The target is a zinc finger CHC2-type domain-containing protein from Planctomycetia.

Target sequence, possibly a single domain: MIDPDRLRRVRNELPMAVLIAALGRDGPPSKIRDGRFIFLCPHCGEMDAAVNPRNNLGHCFACAKNLNTIDLVMRLGYDFVTAVAVLEGLLERHCSRRPKGGTTLPAR

Starting nanobody, numbered sequentially along the chain: EVQLVESGGGVVQPGGSLRLSCAASGFFDDRRPYSWVRQAPGKGPEWVSWILQRLDLTFYADSVKGRFTISRDNSKNTLYLQMNSLRPEDTALYYCARDAGGGGGGYFDYSSQGTLVTVSS

All structures and binding effects described here are computed predictions, not measurements.

Round 1 tries L57Y in the binder's CDR2, and the variant ranks worse than the starting design, which remains the template. L57 lies against target V86, G89 and L90, a nonpolar stretch of helix. With tyrosine, the binder cannot be placed with confidence. The longer, hydroxyl-tipped ring may fit this patch less well than leucine.

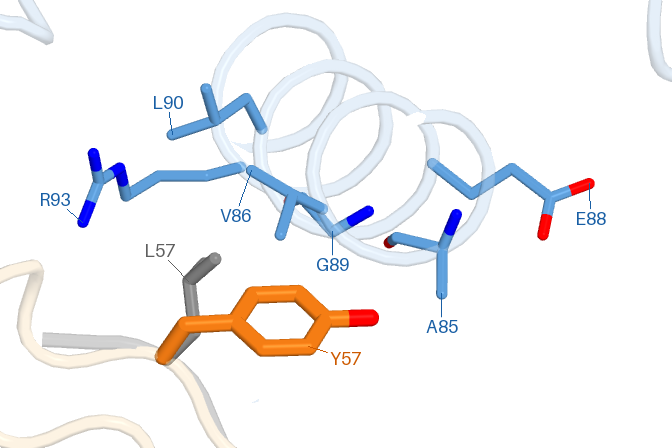
L57Y near target V86, G89, L90 and R93, with the old side chain in gray, the new one in orange and target residues in blue. The close-ups each come from a single predicted structure, whose polar contacts are dashed; a bond that most other predictions lack is treated as absent in the text.

Round 2 puts G106K at the end of the glycine run in the binder's CDR3. It ranks about the same and is not kept. The binder shifts on the target, but neither glycine nor lysine holds a steady contact, so the added positive charge appears to have no partner.

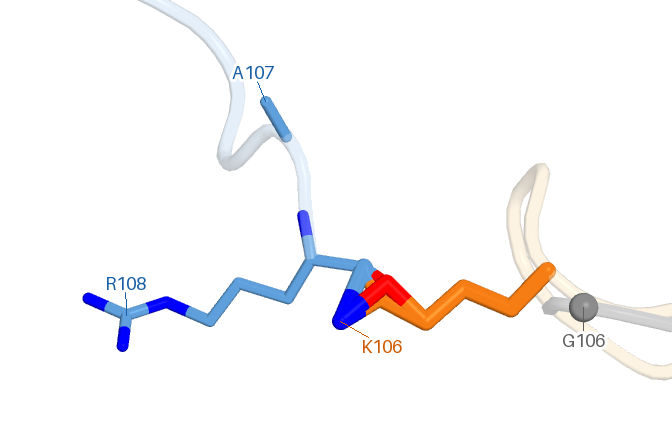
G106K with target A107 and R108.

In round 3, D56W in the binder's CDR2 is predicted to be harmful. D56 has a backbone hydrogen bond with target R93, and the tryptophan variant has no reliable pose. A backbone bond can in principle survive a side-chain change, but replacing a small acid with a bulky ring may disturb the turn that positions it.

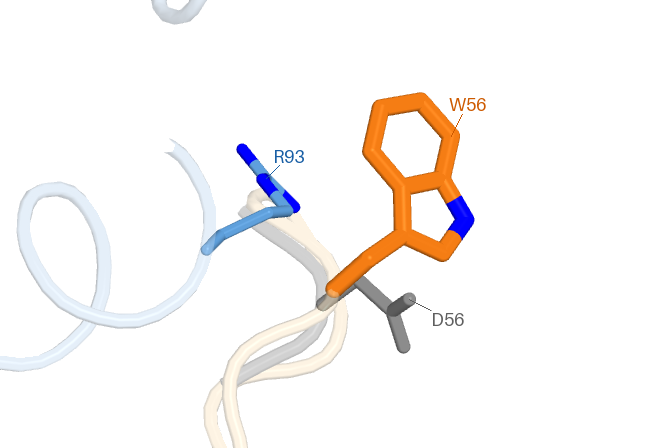
D56W beside target R93.

Round 4 returns to binder position 57 with L57F, a poorer predicted binder. Leucine's packing against target V86, G89 and L90 gives way to an uncertain pose. Phenylalanine lacks tyrosine's hydroxyl, so that group alone is unlikely to explain round 1. The size or flatness of the ring is a more plausible shared cause.

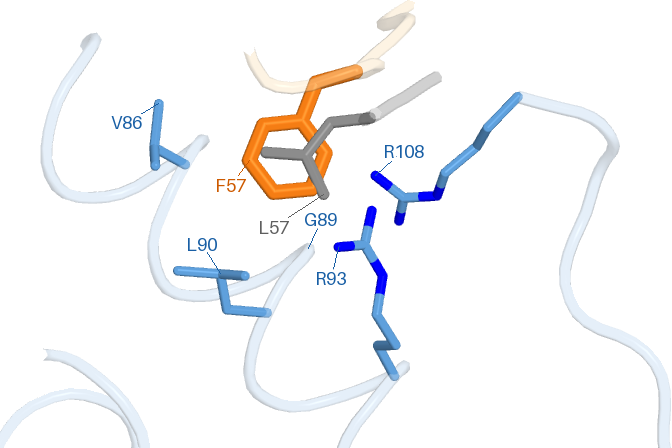
L57F with target V86, G89, L90 and R93.

Round 5 tests L57I at the same site, and this also ranks worse. Isoleucine matches leucine in size and nonpolar character, yet no dependable arrangement emerges against target V86, G89 and L90. It branches closer to the backbone, and together with the aromatic variants it suggests that this pose depends on leucine's particular shape.

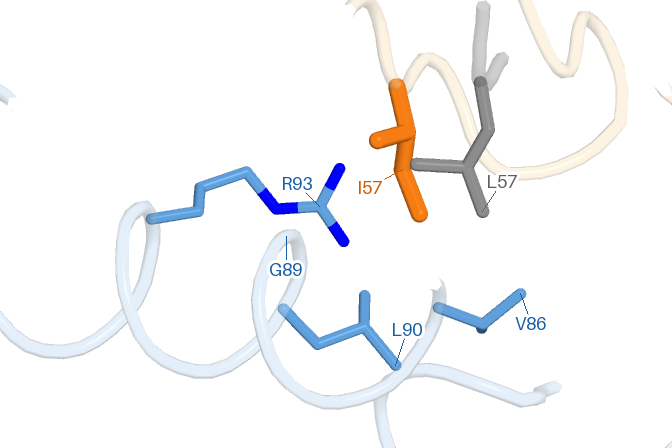
L57I near target V86, G89, L90 and R93.

With L55G in CDR2, the round 6 design is predicted to bind worse. Binder L55 rests on target L23 and has a backbone hydrogen bond with target R93. Glycine leaves the pose unresolved, probably because it both removes a hydrophobic contact and loosens the loop.

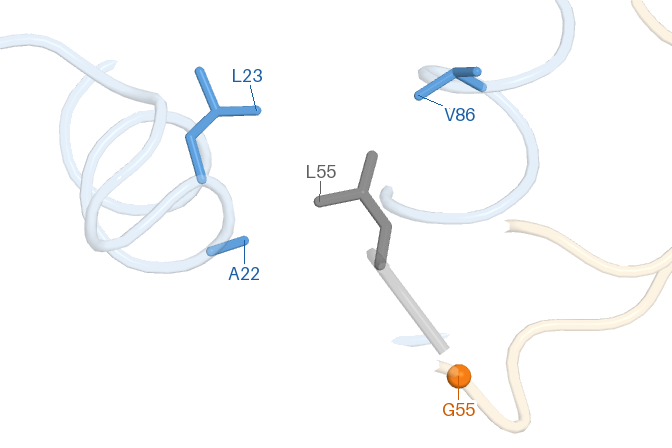
L55G with target A22, L23 and V86.

Round 7 makes F59V, on the binder strand leaving CDR2, and is predicted to be harmless, with no real gain. F59 covers target A85 and G89, which the shorter valine only grazes. The pose shifts, bringing binder P33 against target Y78 and binder W50 against target V86. These contacts may offset the loss of the ring. The template keeps F59.

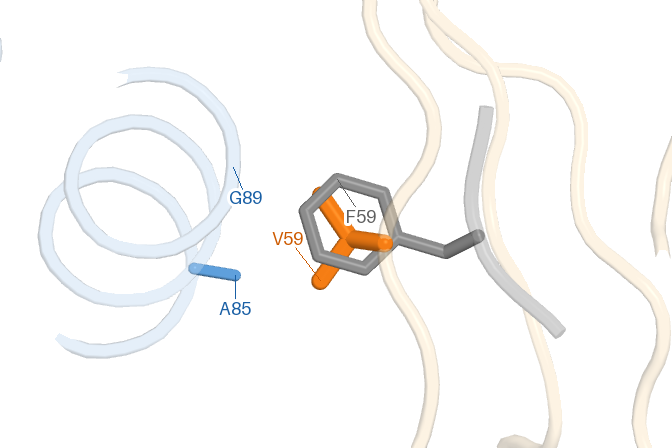
F59V beside target A85 and G89.

In round 8, G103E in the binder's CDR3 ranks worse. G103 has a backbone hydrogen bond with target T82, whereas the glutamate variant cannot be positioned reliably. Such a close approach may leave little room for a side chain, and nearby target D79 could also disfavor another negative charge.

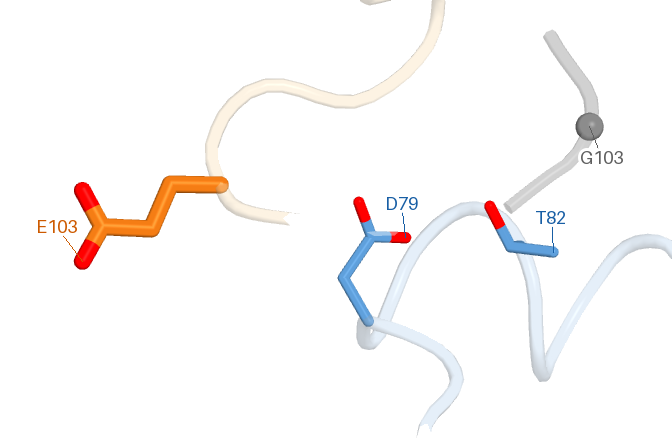
G103E near target D79 and T82.

Round 9 changes the neighboring binder residue with G102A and yields a poorer predicted binder. G102 only brushes target T82, yet adding a methyl group leaves the pose in doubt. So faint a contact does not explain the result, though a change in loop shape is possible.

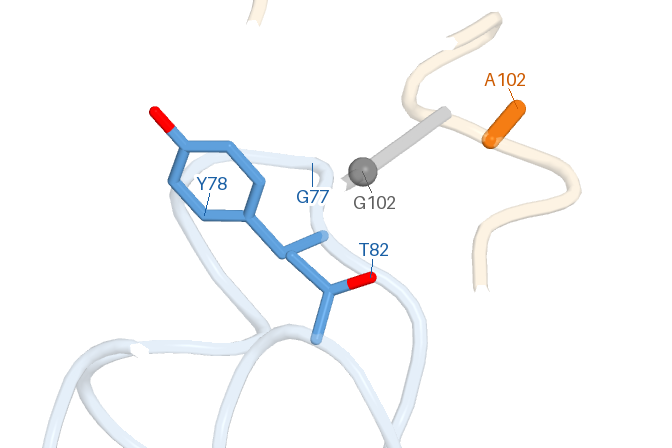
G102A with target G77, Y78 and T82.

Round 10 tries G102N, which ranks roughly level with the template and is not carried forward. Glycine's light touch on target T82 becomes an equally light one between asparagine and target D79. Since asparagine is larger than alanine, crowding alone cannot account for round 9. Asparagine adopts glycine-like backbone angles more readily than most residues, which may be why it is tolerated.

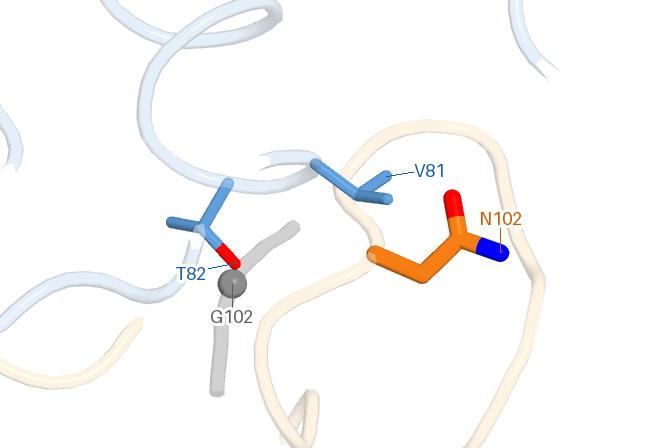
G102N near target V81 and T82.

G101Y, at the start of the binder's glycine run, is predicted to be harmful in round 11. G101 skims the target loop of G77, Y78 and D79, and with tyrosine there is no trustworthy pose. A large ring may be hard to accommodate where the two loops meet. The starting design is still the template.

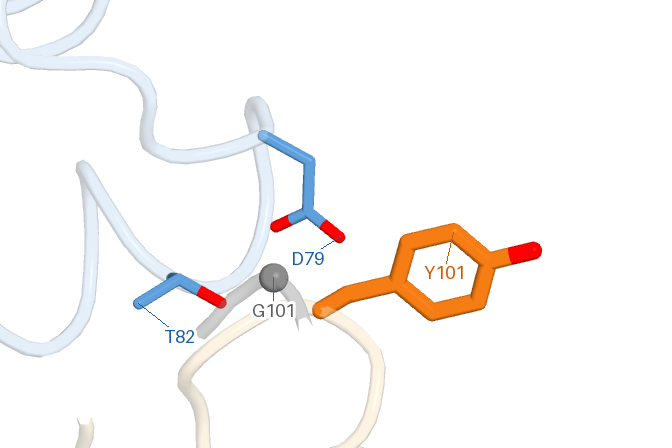
G101Y with target D79 and T82.

Round 12 introduces P33L in the binder's CDR1, and the design ranks far better. Proline has no steady contact, while leucine reaches target Y78, T82 and V86. Their aromatic ring and methyl groups offer a good surface for a branched nonpolar side chain.

The pose shifts as well. Binder W47 settles against target A85, and binder W50 and L52 against target V86. In exchange, binder L57 leaves target V86 and binder F59 leaves target G89. The gain probably reflects this wider hydrophobic repacking along with leucine's own contacts, and removing proline's backbone constraint may contribute. The P33L design becomes the template.

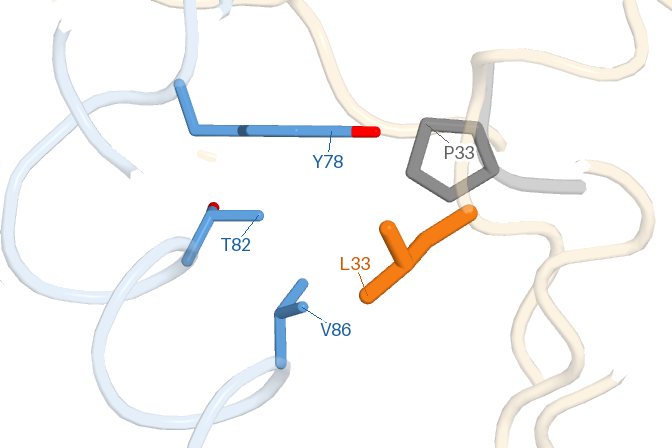
P33L with target Y78, T82 and V86.

Round 13 repeats G106K on the new template, where it is predicted to bind worse. Glycine and lysine both make only glancing contact with target D79, and no salt bridge appears despite the opposite charges. The contacts leave the drop unexplained, but the comparison with round 2 shows that a neutral mutation need not stay neutral when the template changes.

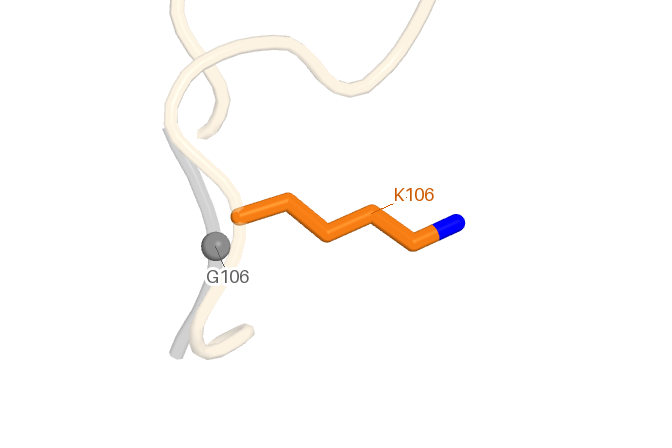
G106K, with no target residue close enough to be drawn.

In round 14, T58H at the end of the binder's CDR2 ranks worse. Although the position lies between interface residues L57 and F59, neither threonine nor histidine engages the target steadily. The cost may arise within the binder, since threonine generally suits a beta strand.

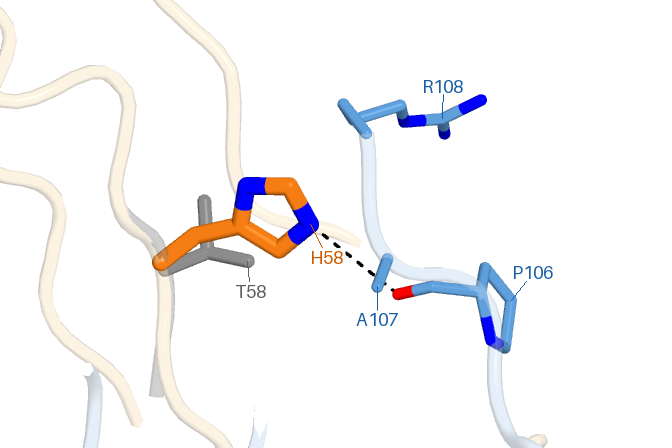
T58H with target P106, A107 and R108.

Round 15 adds a hydroxyl through F59Y, giving a poorer predicted binder. In this template, binder F59 leans on target E88. Tyrosine loses that packing and only just reaches target E92. A polar tip may keep the ring from sitting against the helix, while the nonpolar valine is tolerated in round 7, albeit on a different template.

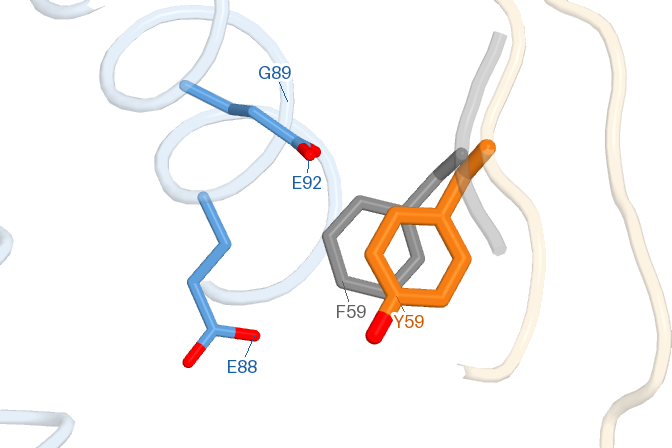
F59Y beside target E88, G89 and E92.

Round 16 makes L52F in the binder's CDR2, and it ranks far worse. L52 contacts target V86, and phenylalanine contacts both V86 and Y78. Binder D99 also gains a hydrogen bond to target T82, and binder G101 a backbone-to-backbone bond with target D79. However, binder W50 comes off target V86 and binder F59 off target E88. The larger ring may pry these residues away from the helix, at a cost that the new contacts do not repay.

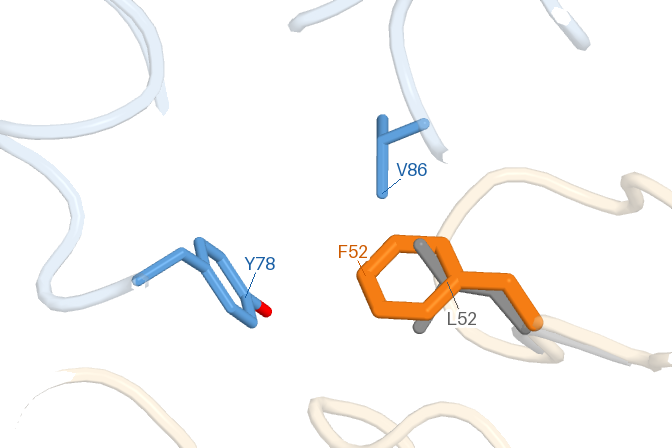
L52F with target Y78 and V86.

Round 17's mutation, G101E in CDR3, is predicted to be harmful. Binder G101 lightly touches target G77 and D79, while glutamate holds no steady contact. Binder G102 switches its backbone hydrogen bond from target G77 to D79, and binder F59 loses its packing on target E88. Repulsion from D79 is possible, but tyrosine also ranks worse here, so a need for glycine's small size or flexibility fits both results better.

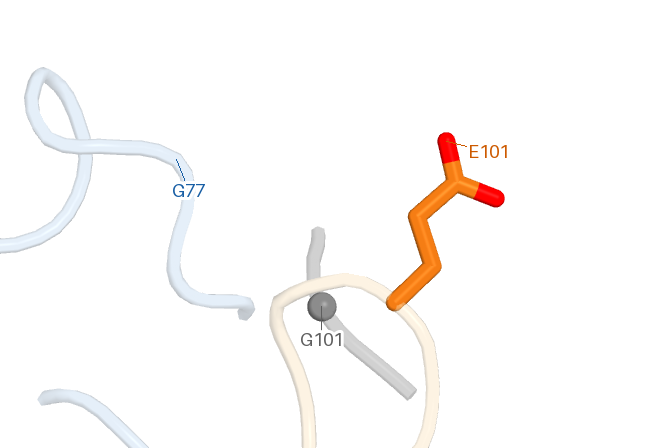
G101E near target G77.

Round 18 places R32H in the binder's CDR1, next to L33, and the design is predicted to bind better. Neither arginine nor histidine has a steady contact with the target, so direct interactions do not explain the improvement. Histidine might influence how the loop presents binder R31 and L33. R32H joins P33L in the template.

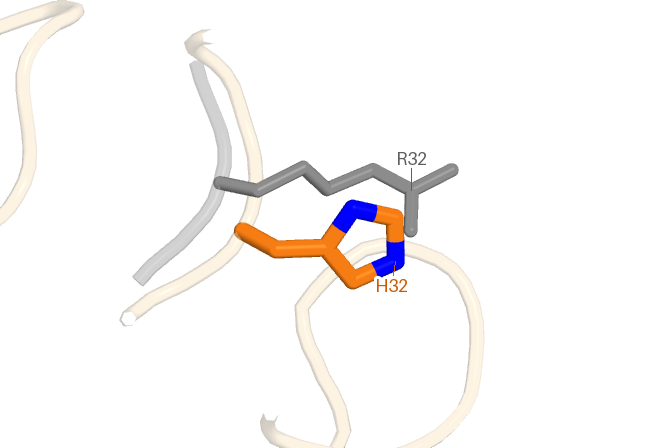
R32H, with no target residue near enough to be shown.

In round 19, G102M in the binder's CDR3 ranks worse and is not kept. Methionine lies against target G77 and Y78, which glycine merely grazes, so closer contact does not translate into a better design. With alanine also unfavorable and asparagine neutral on the starting template, backbone preference may matter more here than added surface.

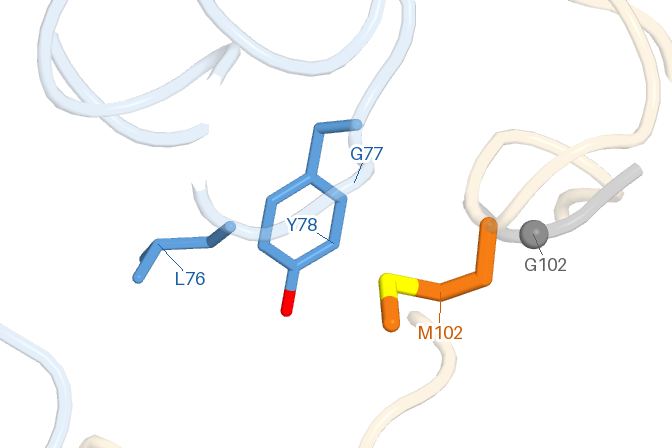
G102M with target L76, G77 and Y78.

The best design overall carries R32H and P33L. It ranks far better than the start, and its interface is predicted with moderate confidence.

Final sequence: EVQLVESGGGVVQPGGSLRLSCAASGFFDDRHLYSWVRQAPGKGPEWVSWILQRLDLTFYADSVKGRFTISRDNSKNTLYLQMNSLRPEDTALYYCARDAGGGGGGYFDYSSQGTLVTVSS

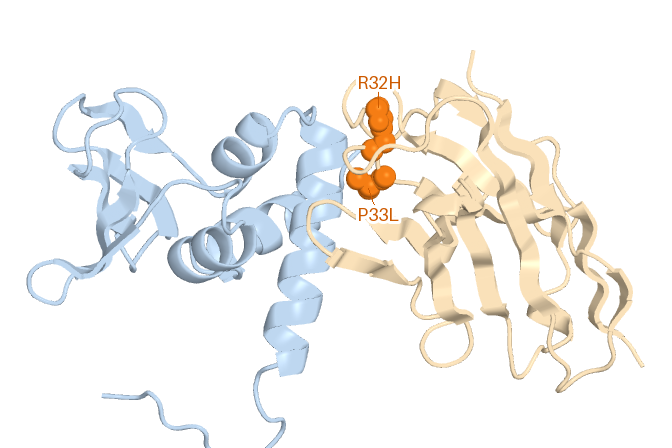
The whole final complex, with the target in pale blue, the binder in pale orange and the side chains from R32H and P33L as orange spheres.

The predictions favor a binder that covers the target's helical face from T82 to R93, together with nearby Y78, using well-fitted nonpolar side chains. In the final model, binder L33 meets target T82, and binder L52 meets target Y78 and V86. The binder's framework tryptophans lie alongside, W47 on target A85 and W50 across target A85, V86 and G89. Further along the helix, binder L57 covers target G89, L90 and R93, and binder F59 covers target E88, G89 and E92. Binder L55 extends the patch to target L23.

Polar contacts border this surface. Binder R54 forms a salt bridge with target D26, hydrogen bonds to target Y78 and rests against target L76, while binder K65 pairs with target E92. Backbone hydrogen bonds link binder R31 to target Y78 and binder D56 to target R93. The roles of binder R31, W47, W50, R54 and K65 rest on the modelled structure alone, since no round changes them.

On the binder, the predictions favor leucine at 33, 52, 55 and 57, histidine over arginine at 32, aspartate at 56, threonine at 58 and a nonpolar residue at 59. They also favor keeping the tested CDR3 glycines, with asparagine tolerated at 102 in the starting design. They disfavor aromatic rings at 52, 56 and 57, isoleucine at 57, loss of the side chain at 55, tyrosine at 59, and charged or nonpolar additions to the glycine run. Extra contacts look least useful when they displace the existing packing along the target helix.